Antibody substitutions against a Ner winged helix-turn-helix protein

The target is a Ner winged helix-turn-helix DNA-binding domain-containing protein from a BD1-7 clade bacterium.

Target sequence: MSKLETTHSPAEDWHPEDIKAEIRKRCGSVAALAQANGYEKPRTFLNVLRMKYPKVEAIIADAIGVPAAEIWPSRYQDPIKIRPLNHRSVA

Starting antibody Fv, numbered sequentially along each chain: VH: EVQLVESGGVLVKPGGSLKLSCAASGFTFSNYGMSWVRQTPEKRLEWVATILGYSGLKYYTDDVKGRFTVSRDNARNNLFLQMSHLRSEDTGIYYCSRINARIDIDFWGRGTTLTVSS VL: DIQMTQSPTSLSVSVGETVTITCRISENINNDLAWYQQKEGKSPQLLVYAASNLADGVPSRFSGSGSGTQYSLKINSLQSEDFGNYYCQHGYDIPSTFGGGTKVEIK

A model of the two together, with the target as the first chain:
């Protein structure tokens, strides 16, 4: 989040269009990301913008380079689940 | 044709250490996440660890955190599981597996047997 | 963790019978459920993915069904090569967990 955005609600999820824009910048399209992960059509990846699906959230987060808990704070508010799915375990 | 061949399973005493290996062929290894799944003597299947292909991010089941480390060598198409502080409940057949996000595990290796016993 | 309850634990059946194995899950897993077959002395092999899609090369006597928190694997007209162990697995979250297995054996 930019310094100007620190006054926003800490539980505010990214807007779906911002998520799609980041996917397009990194992967070309939501469809391309889906296909790279074995999904012929992007519907599952588009649905996750509105409904939780932790595995697909982790794929999108990895593609964007931002922890899933930062993209969807409302889905990761449980203290045990605060860590994003793509968080590295201690080596 | 996809092949996954595990090796390194032996008899080890409790508290011991061991490194398992999996040789992969027949696909572009770096494009796939890989997992270790173990089968207990009671025939239960338990997910152990996953490592992603591109990012290299690692995930572990809770009871192996701090004891096991998954790693990969994409240049040589190898997956590894370094294990330490082994316990009797770690006994089982360890399978190397390939992951597709929609399917989950689409190919299993032949397995390598680890026995942890006094 | 997501809890997976597979039933029955075992079946004793004859060739030609129809078998149904059920997997109950503690939460909705969005159809992200796979079925595996393991024959004695072999590694598991994929039968069904995404609840109802047959993997390549799997005979049409196998079918998967269900949604939400309950899923089933059906084997119509069981053949002698179908004896072995069967497992369900969800892929909805990490950790990915397996059902306890179902042993299908000859009567």
């Amino acid at each position: 989040m930019s310094k100007l955005e620190t006054t926003h609600s800490p539980a505010e999820d990214w807007h779906p269009e911002d998520i799609k824009a980041e996917i397009r910048k990194r992967c070309g399209s939501v469809a391309a990301l889906a296909q790279a992960n074995g999904y012929e059509k992007p519907r599952t990846f588009l649905n996750v913008l509105r409904m939780k699906y932790p595995k697909v959230e982790a794929i999108i987060a990895d593609a964007i380079g931002v922890p899933a808990a930062e993209i969807w704070p409302s889905r990761y508010q449980d203290p045990i689940k605060i860590r994003p799915l793509n968080h590295r375990s201690v080596a | 044709e996809v092949q996954l061949v595990e090796s390194g399973g032996v008899l080890v005493k409790p508290g011991g250490s061991l490194k398992l290996s999996c040789a992969a062929s027949g696909f572009t290894f770096s494009n796939y996440g890989m997992s270790w799944v173990r089968q207990t003597p009671e025939k239960r299947l338990e997910w152990v660890a996953t490592i992603l292909g591109y990012s290299g991010l690692k995930y572990y089941t809770d009871d192996v955190k701090g004891r096991f480390t998954v790693s990969r060598d994409n240049a040589r198409n190898n997956l590894f599981l370094q294990m330490s502080h082994l316990r009797s409940e770690d006994t089982g057949i360890y399978y190397c597996s390939r992951i597709n996000a929609r399917i989950d595990i689409d190919f299993w290796g032949r397995g390598t047997t680890l026995t942890v016993s006094s | 963790d997501i809890q997976m309850t597979q039933s029955p634990t075992s079946l004793s059946v004859s060739v030609g019978e129809t078998v149904t194995i059920t997997c109950r899950i503690s939460e909705n897993i969005n159809n992200d459920l796979a079925w595996y077959q393991q024959k004695e002395g072999k590694s598991p092999q994929l039968l069904v993915y995404a609840a109802s899609n047959l993997a390549d090369g799997v005979p049409s006597r196998f079918s998967g069904s269900g949604s939400g928190t309950q899923y089933s694997l059906k084997i119509n007209s069981l053949q002698s090569e179908d004896f072995g162990n069967y497992y369900c697995q969800h892929g909805y979250d990490i950790p990915s967990t397996f059902g306890g297995g179902t042993k299908v054996e000859i009567k």

Every structure and effect described here comes from computational prediction, not from measurement.

Step 1. What does VL D32T + Y92N do to the starting design? Prediction: It ranks far worse, with no reliable pose. In CDR-L1, Asp32 hydrogen-bonds to and packs against target Tyr53 and forms a salt bridge with target Lys55. In CDR-L3, Tyr92 covers target Tyr53 and Pro54 and hydrogen-bonds to the neighboring backbone. A charge and an aromatic ring disappear together, so neither can be singled out.

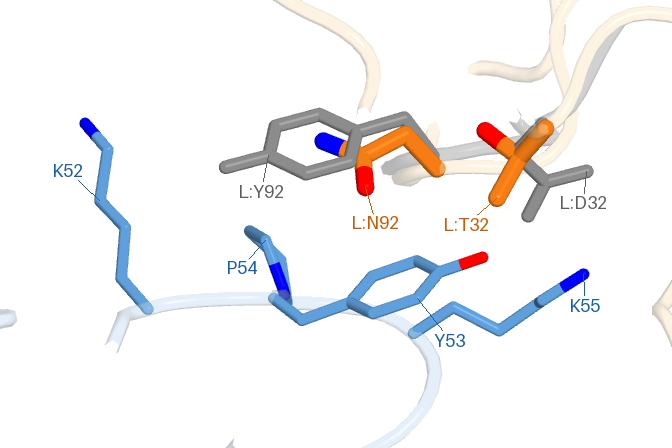
VL D32T + Y92N near target Lys52, Tyr53, Pro54 and Lys55, with old side chains gray, new ones orange and target residues blue. Only one of the repeated predictions is pictured each time, with dashes for its possible hydrogen bonds; the text goes by what most predictions agree on, which may be fewer bonds.

Step 2. How does VH A101E, in CDR-H3, fare? Prediction: Binding is predicted to be much weaker, and the model settles on no clear pose. Ala101 rests against target Asn37 while its backbone hydrogen-bonds to target Lys55. Glutamate is probably too large or too polar for this spot, even with a lysine nearby.

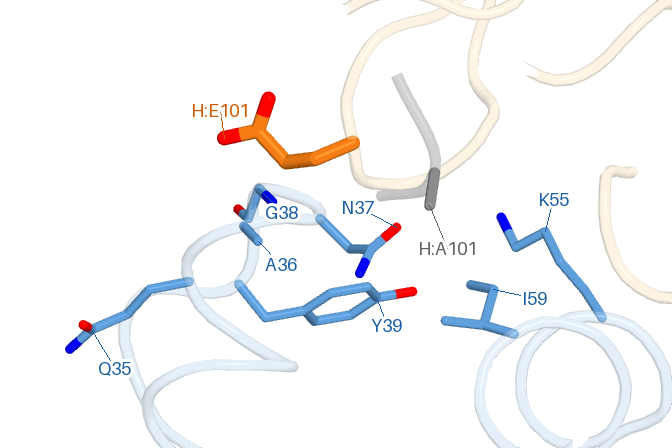
VH A101E near target Asn37, Tyr39 and Lys55.

Step 3. What follows from VL D32Q alone? Prediction: The effect is strongly negative, leaving the antibody's placement uncertain. Glutamine can still make hydrogen bonds, but it is longer than aspartate and cannot form the salt bridge to target Lys55. Polarity alone seems insufficient here.

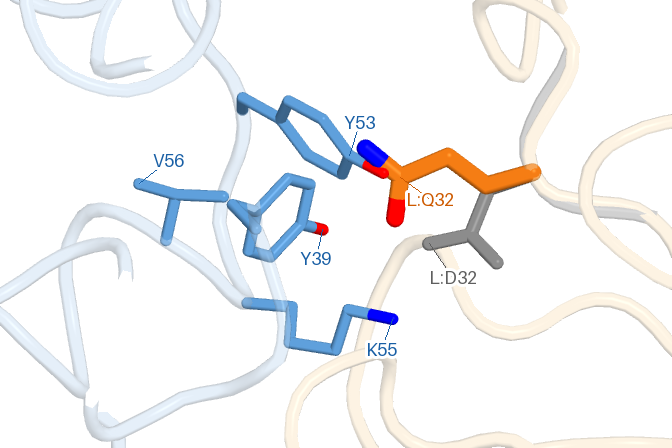
VL D32Q near target Tyr53 and Lys55.

Step 4. What is the effect of VL D93T, in CDR-L3? Prediction: The design ranks better and becomes the running best. Both residues pack against target Pro54, and VH Tyr54 gains a contact with target Leu33 elsewhere. Uncharged threonine, with its methyl group, plausibly suits the nonpolar proline ring better than a carboxylate does.

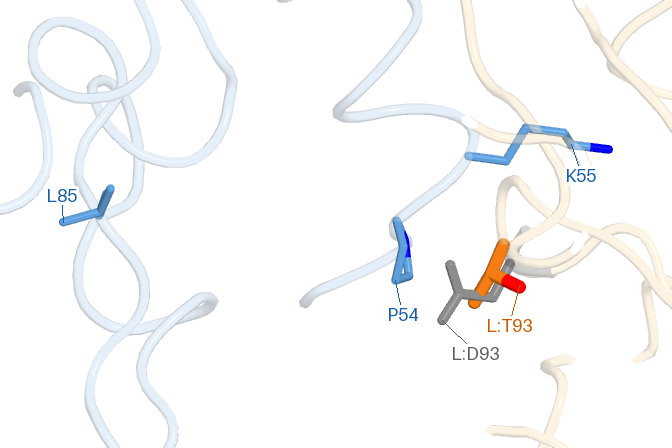
VL D93T near target Pro54 and Lys55.

Step 5. How does VH L57Y, in CDR-H2, compare with the running best? Prediction: It ranks about the same, so leucine stays. Tyrosine keeps leucine's packing on target Ala61 and Asp62 and its backbone hydrogen bond to Asp62. It also reaches target Gly65 and Val66, hydrogen-bonding to their backbone, but the extra contacts bring no evident gain.

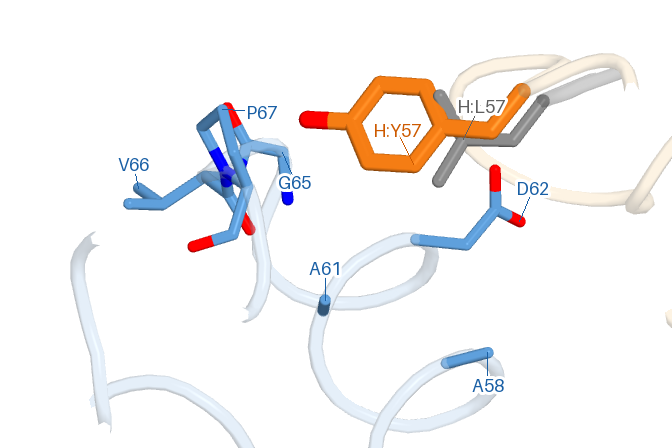
VH L57Y near target Ala61, Asp62, Gly65 and Val66.

Step 6. What happens with VL T93W? Prediction: The variant is predicted to bind far worse and has no dependable pose. Threonine sits against target Pro54. Although aromatic rings often stack well on proline, tryptophan may be too bulky to do so here without displacing the loop.

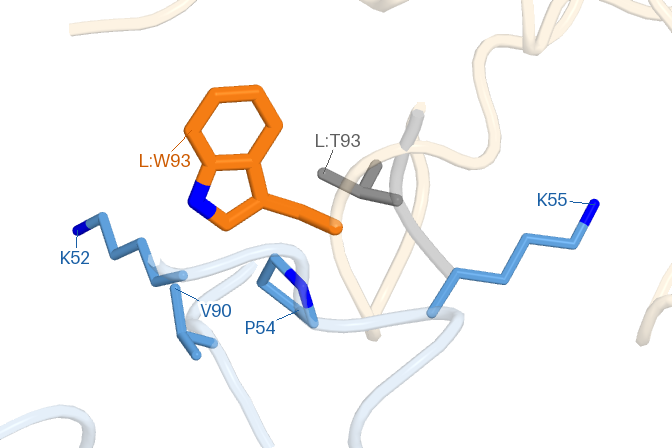
VL T93W near target Lys52, Pro54 and Lys55.

Step 7. And VL T93E? Prediction: It ranks worse, so threonine remains. Glutamate still touches target Pro54, but neighboring VL Ile94 loses its packing on target Lys55. With both acids trailing threonine and tryptophan faring poorly, this position appears to prefer a small, neutral side chain.

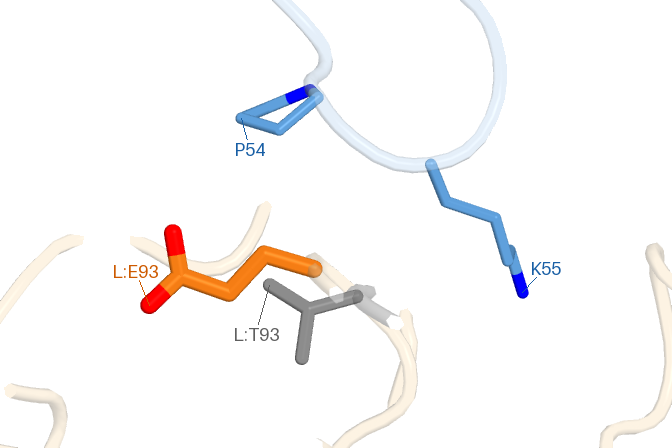
VL T93E near target Pro54 and Lys55.

Step 8. What does VL N30G, in CDR-L1, do? Prediction: Predicted binding is essentially unchanged, and the substitution is set aside. Asn30 only grazes target Tyr53, and glycine makes no lasting contact, which suggests that this side chain contributes little.

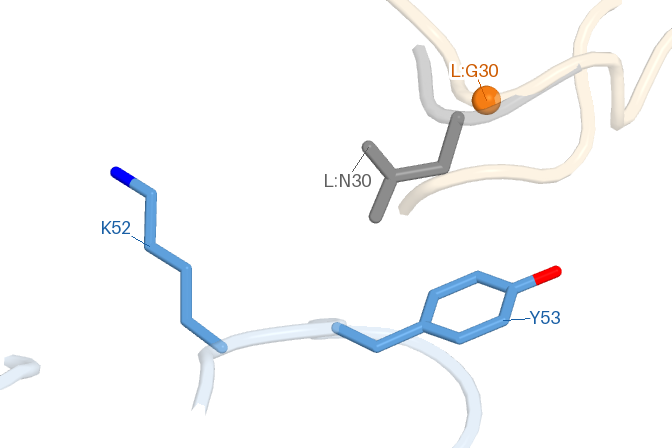
VL N30G near target Lys52 and Tyr53.

Step 9. How does VH S55F, in CDR-H2, fare? Prediction: The effect is positive, making this the running best. Serine hydrogen-bonds to target Asp62 through both its hydroxyl and its backbone. Phenylalanine gives up the hydroxyl but still binds Asp62 through the backbone, and its packing extends to target Gly65. Covering the surface where this target helix ends seems to be worth more than the hydroxyl.

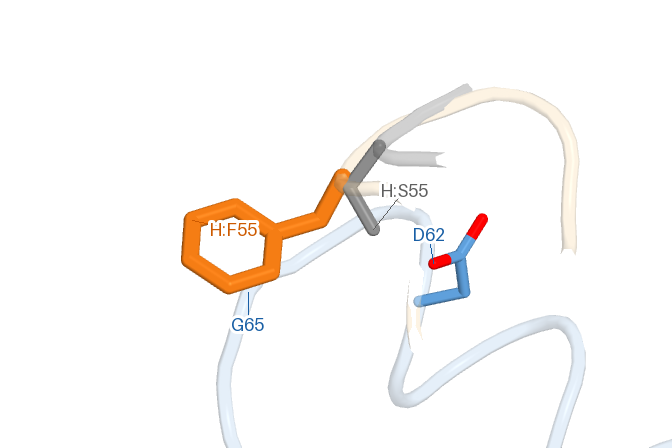
VH S55F near target Asp62 and Gly65.

Step 10. What comes of VL I94E, in CDR-L3? Prediction: The ranking hardly moves, and isoleucine is retained. Ile94 packs against target Lys55, whereas glutamate only brushes target Ala58 and forms no salt bridge. The backbone hydrogen bond from VL Gly91 to target Lys55 also goes, so both contacts appear dispensable in this setting.

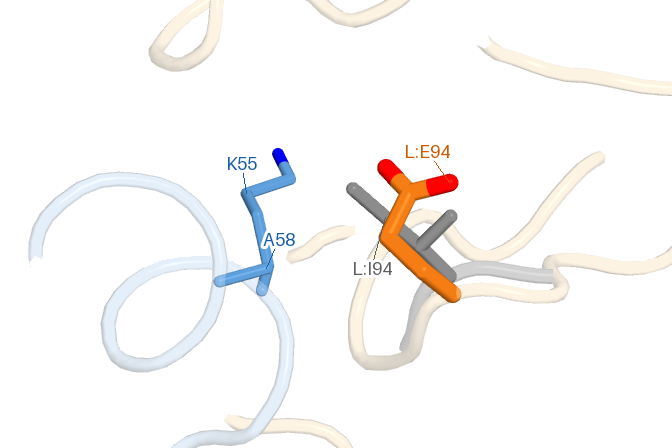
VL I94E near target Lys55 and Ala58.

Step 11. What is the effect of VH R102L, in CDR-H3? Prediction: The variant is predicted to bind about as well and is not carried forward. Leucine packs on target Gly38 and Tyr39 as arginine does, though the backbone hydrogen bond with target Asn37 is lost. Arginine's charge therefore seems unnecessary for covering this target loop.

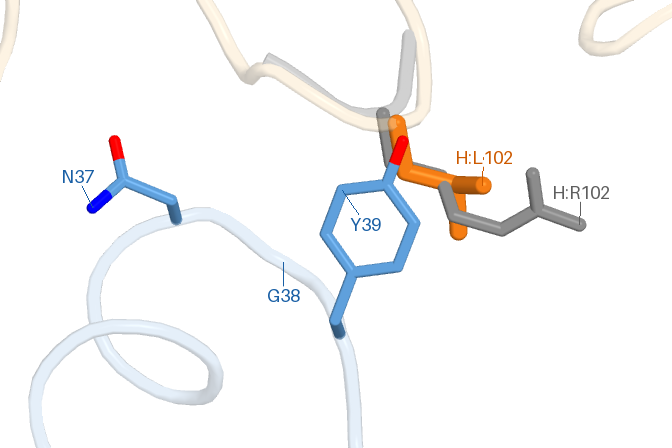
VH R102L near target Asn37, Gly38 and Tyr39.

Step 12. What does VH G53L + Y54F do in CDR-H2? Prediction: Predicted binding is stronger, and both substitutions join the running best. Both positions keep their backbone hydrogen bonds to target Asp62. Phe54 retains tyrosine's packing on target Leu33, Asp62 and Ala63 and adds Cys27, while VH Phe55 now reaches target Arg26. Dropping the hydroxyl may suit this largely nonpolar patch, or Leu53 may shape the loop; their contributions cannot be separated.

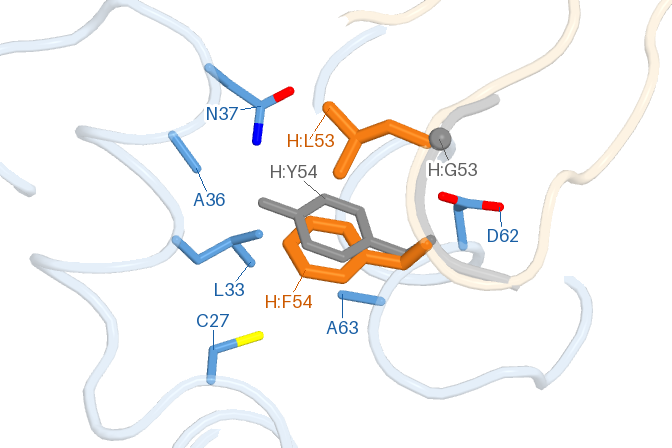
VH G53L + Y54F near target Cys27, Leu33, Asp62 and Ala63.

Step 13. What happens with VH F54L? Prediction: The effect is roughly neutral, so phenylalanine stays. Leucine keeps the backbone hydrogen bond and the packing on target Asp62 and Ala63, but misses Cys27 and Leu33. VH Phe55 also loses target Arg26 and Ile64. These outer contacts seem optional, which cautions against crediting them for the gain in step 12.

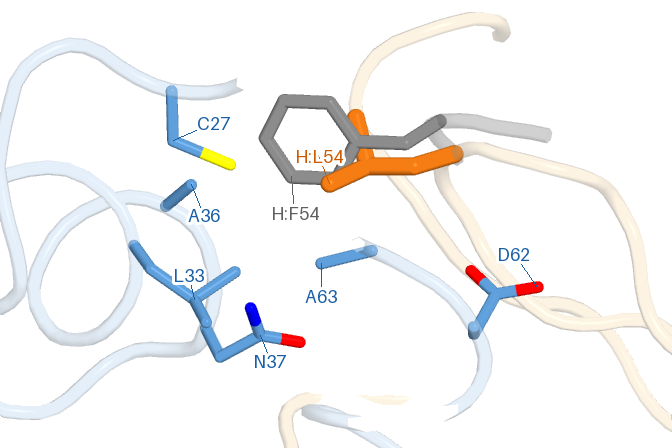
VH F54L near target Cys27, Leu33, Asp62 and Ala63.

Step 14. How does VH L52K, in CDR-H2, compare? Prediction: It ranks worse than the running best. Leucine packs on target Ala58 and Asp62; lysine shifts to Ile59 and Asp62 without forming a salt bridge. VL Gly91 and Ile94 lose their contacts with target Lys55, though step 10 tolerates similar losses. The likelier cost is a charge placed against a partly nonpolar helix face.

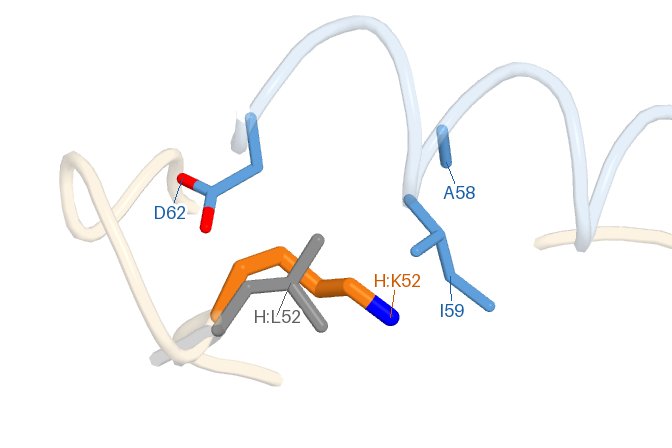
VH L52K near target Ala58, Ile59 and Asp62.

Step 15. What follows from VH L57Y + VL G91Y? Prediction: The effect is sharply negative, and no trustworthy pose emerges. In the running best, VH Leu57 lies against target Ala61 and Asp62, and the backbone of VL Gly91, in CDR-L3, hydrogen-bonds to target Lys55. Because L57Y is neutral on an earlier design, crowding by a ring at VL 91 is the main suspect, although G91Y is never tested alone.

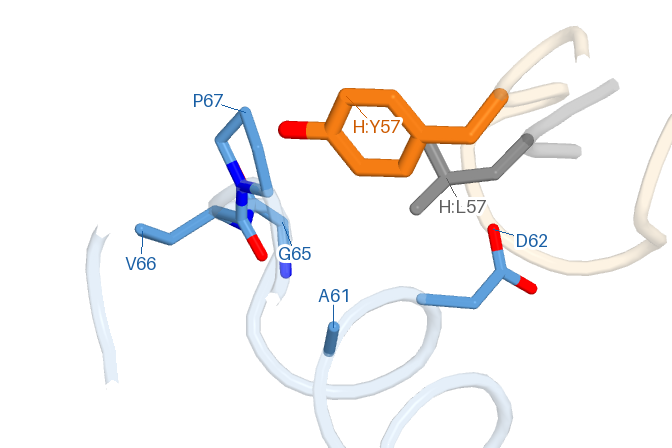
VH L57Y near target Ala61, Asp62, Gly65 and Val66.

Step 16. What does VL D32L do? Prediction: Predicted binding is far weaker, with the pose unresolved. Leucine resembles aspartate in shape but can neither hydrogen-bond to target Tyr53 nor pair with target Lys55. Together with the glutamine result, this points to a need for the carboxylate.

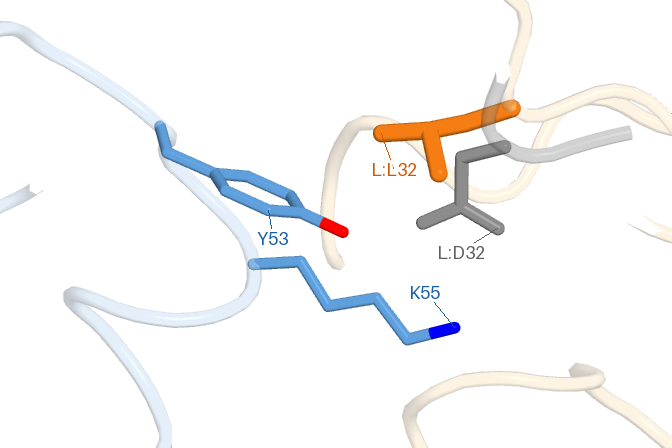
VL D32L near target Tyr53 and Lys55.

Step 17. How does VH G56L + VL Y92L fare? Prediction: The pair ranks far worse. In CDR-H2, Gly56 makes a backbone hydrogen bond to target Asp62, which Leu56 scarcely contacts. VL Leu92 keeps the packing on target Tyr53 and the backbone bond with Lys55, but loses tyrosine's contact with Pro54 and its hydrogen bond to the Lys52 backbone. A disturbed VH turn, the missing VL ring or both could be responsible.

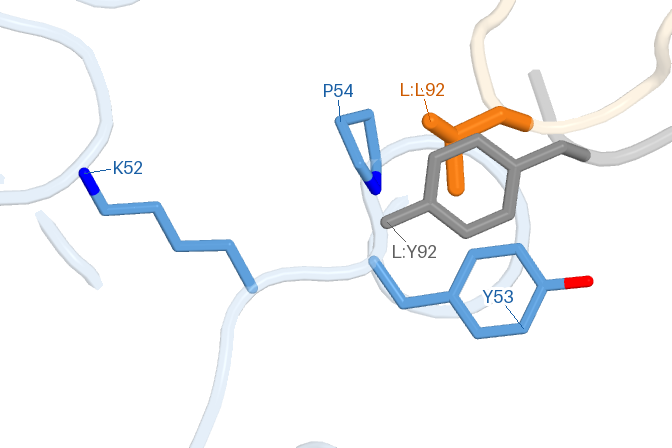
VL Y92L near target Lys52, Tyr53 and Pro54.

The overall best is the design from step 12, carrying VH G53L + Y54F + S55F and VL D93T. It ranks far better than the start, and its interface is predicted with confidence.

Final sequence: VH: EVQLVESGGVLVKPGGSLKLSCAASGFTFSNYGMSWVRQTPEKRLEWVATILLFFGLKYYTDDVKGRFTVSRDNARNNLFLQMSHLRSEDTGIYYCSRINARIDIDFWGRGTTLTVSS VL: DIQMTQSPTSLSVSVGETVTITCRISENINNDLAWYQQKEGKSPQLLVYAASNLADGVPSRFSGSGSGTQYSLKINSLQSEDFGNYYCQHGYTIPSTFGGGTKVEIK

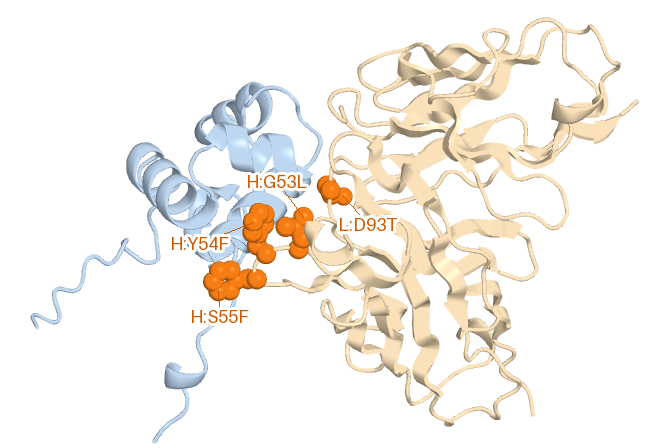
The whole final complex, with the target pale blue, the antibody pale orange and the side chains that differ from the start as orange spheres.

What does this target want from a binder? The predictions favor an interface built around target Lys55 and Asp62. Lys55 pairs with VL Asp32 and VH Asp104, and the carboxylate at VL 32 has the clearest support of any side chain tested. Beside it, target Tyr53 and Pro54 are best served by VL Tyr92 and a small, neutral residue such as threonine at VL 93.

Target Asp62 takes backbone hydrogen bonds from VH 53 through 57. Around it, the predictions favor nonpolar side chains: leucine at VH 52 and 53, phenylalanine or leucine at 54, and phenylalanine at 55. VH Ala101 fits against target Asn37, while VH 57 and 102 and VL 30 and 94 tolerate the alternatives tried.

The predictions argue against neutralizing VL Asp32, placing an acid or tryptophan at VL 93, or introducing lysine at VH 52 or glutamate at VH 101. Keeping VH Gly56, VL Gly91 and VL Tyr92 also looks prudent, though that evidence comes only from paired substitutions.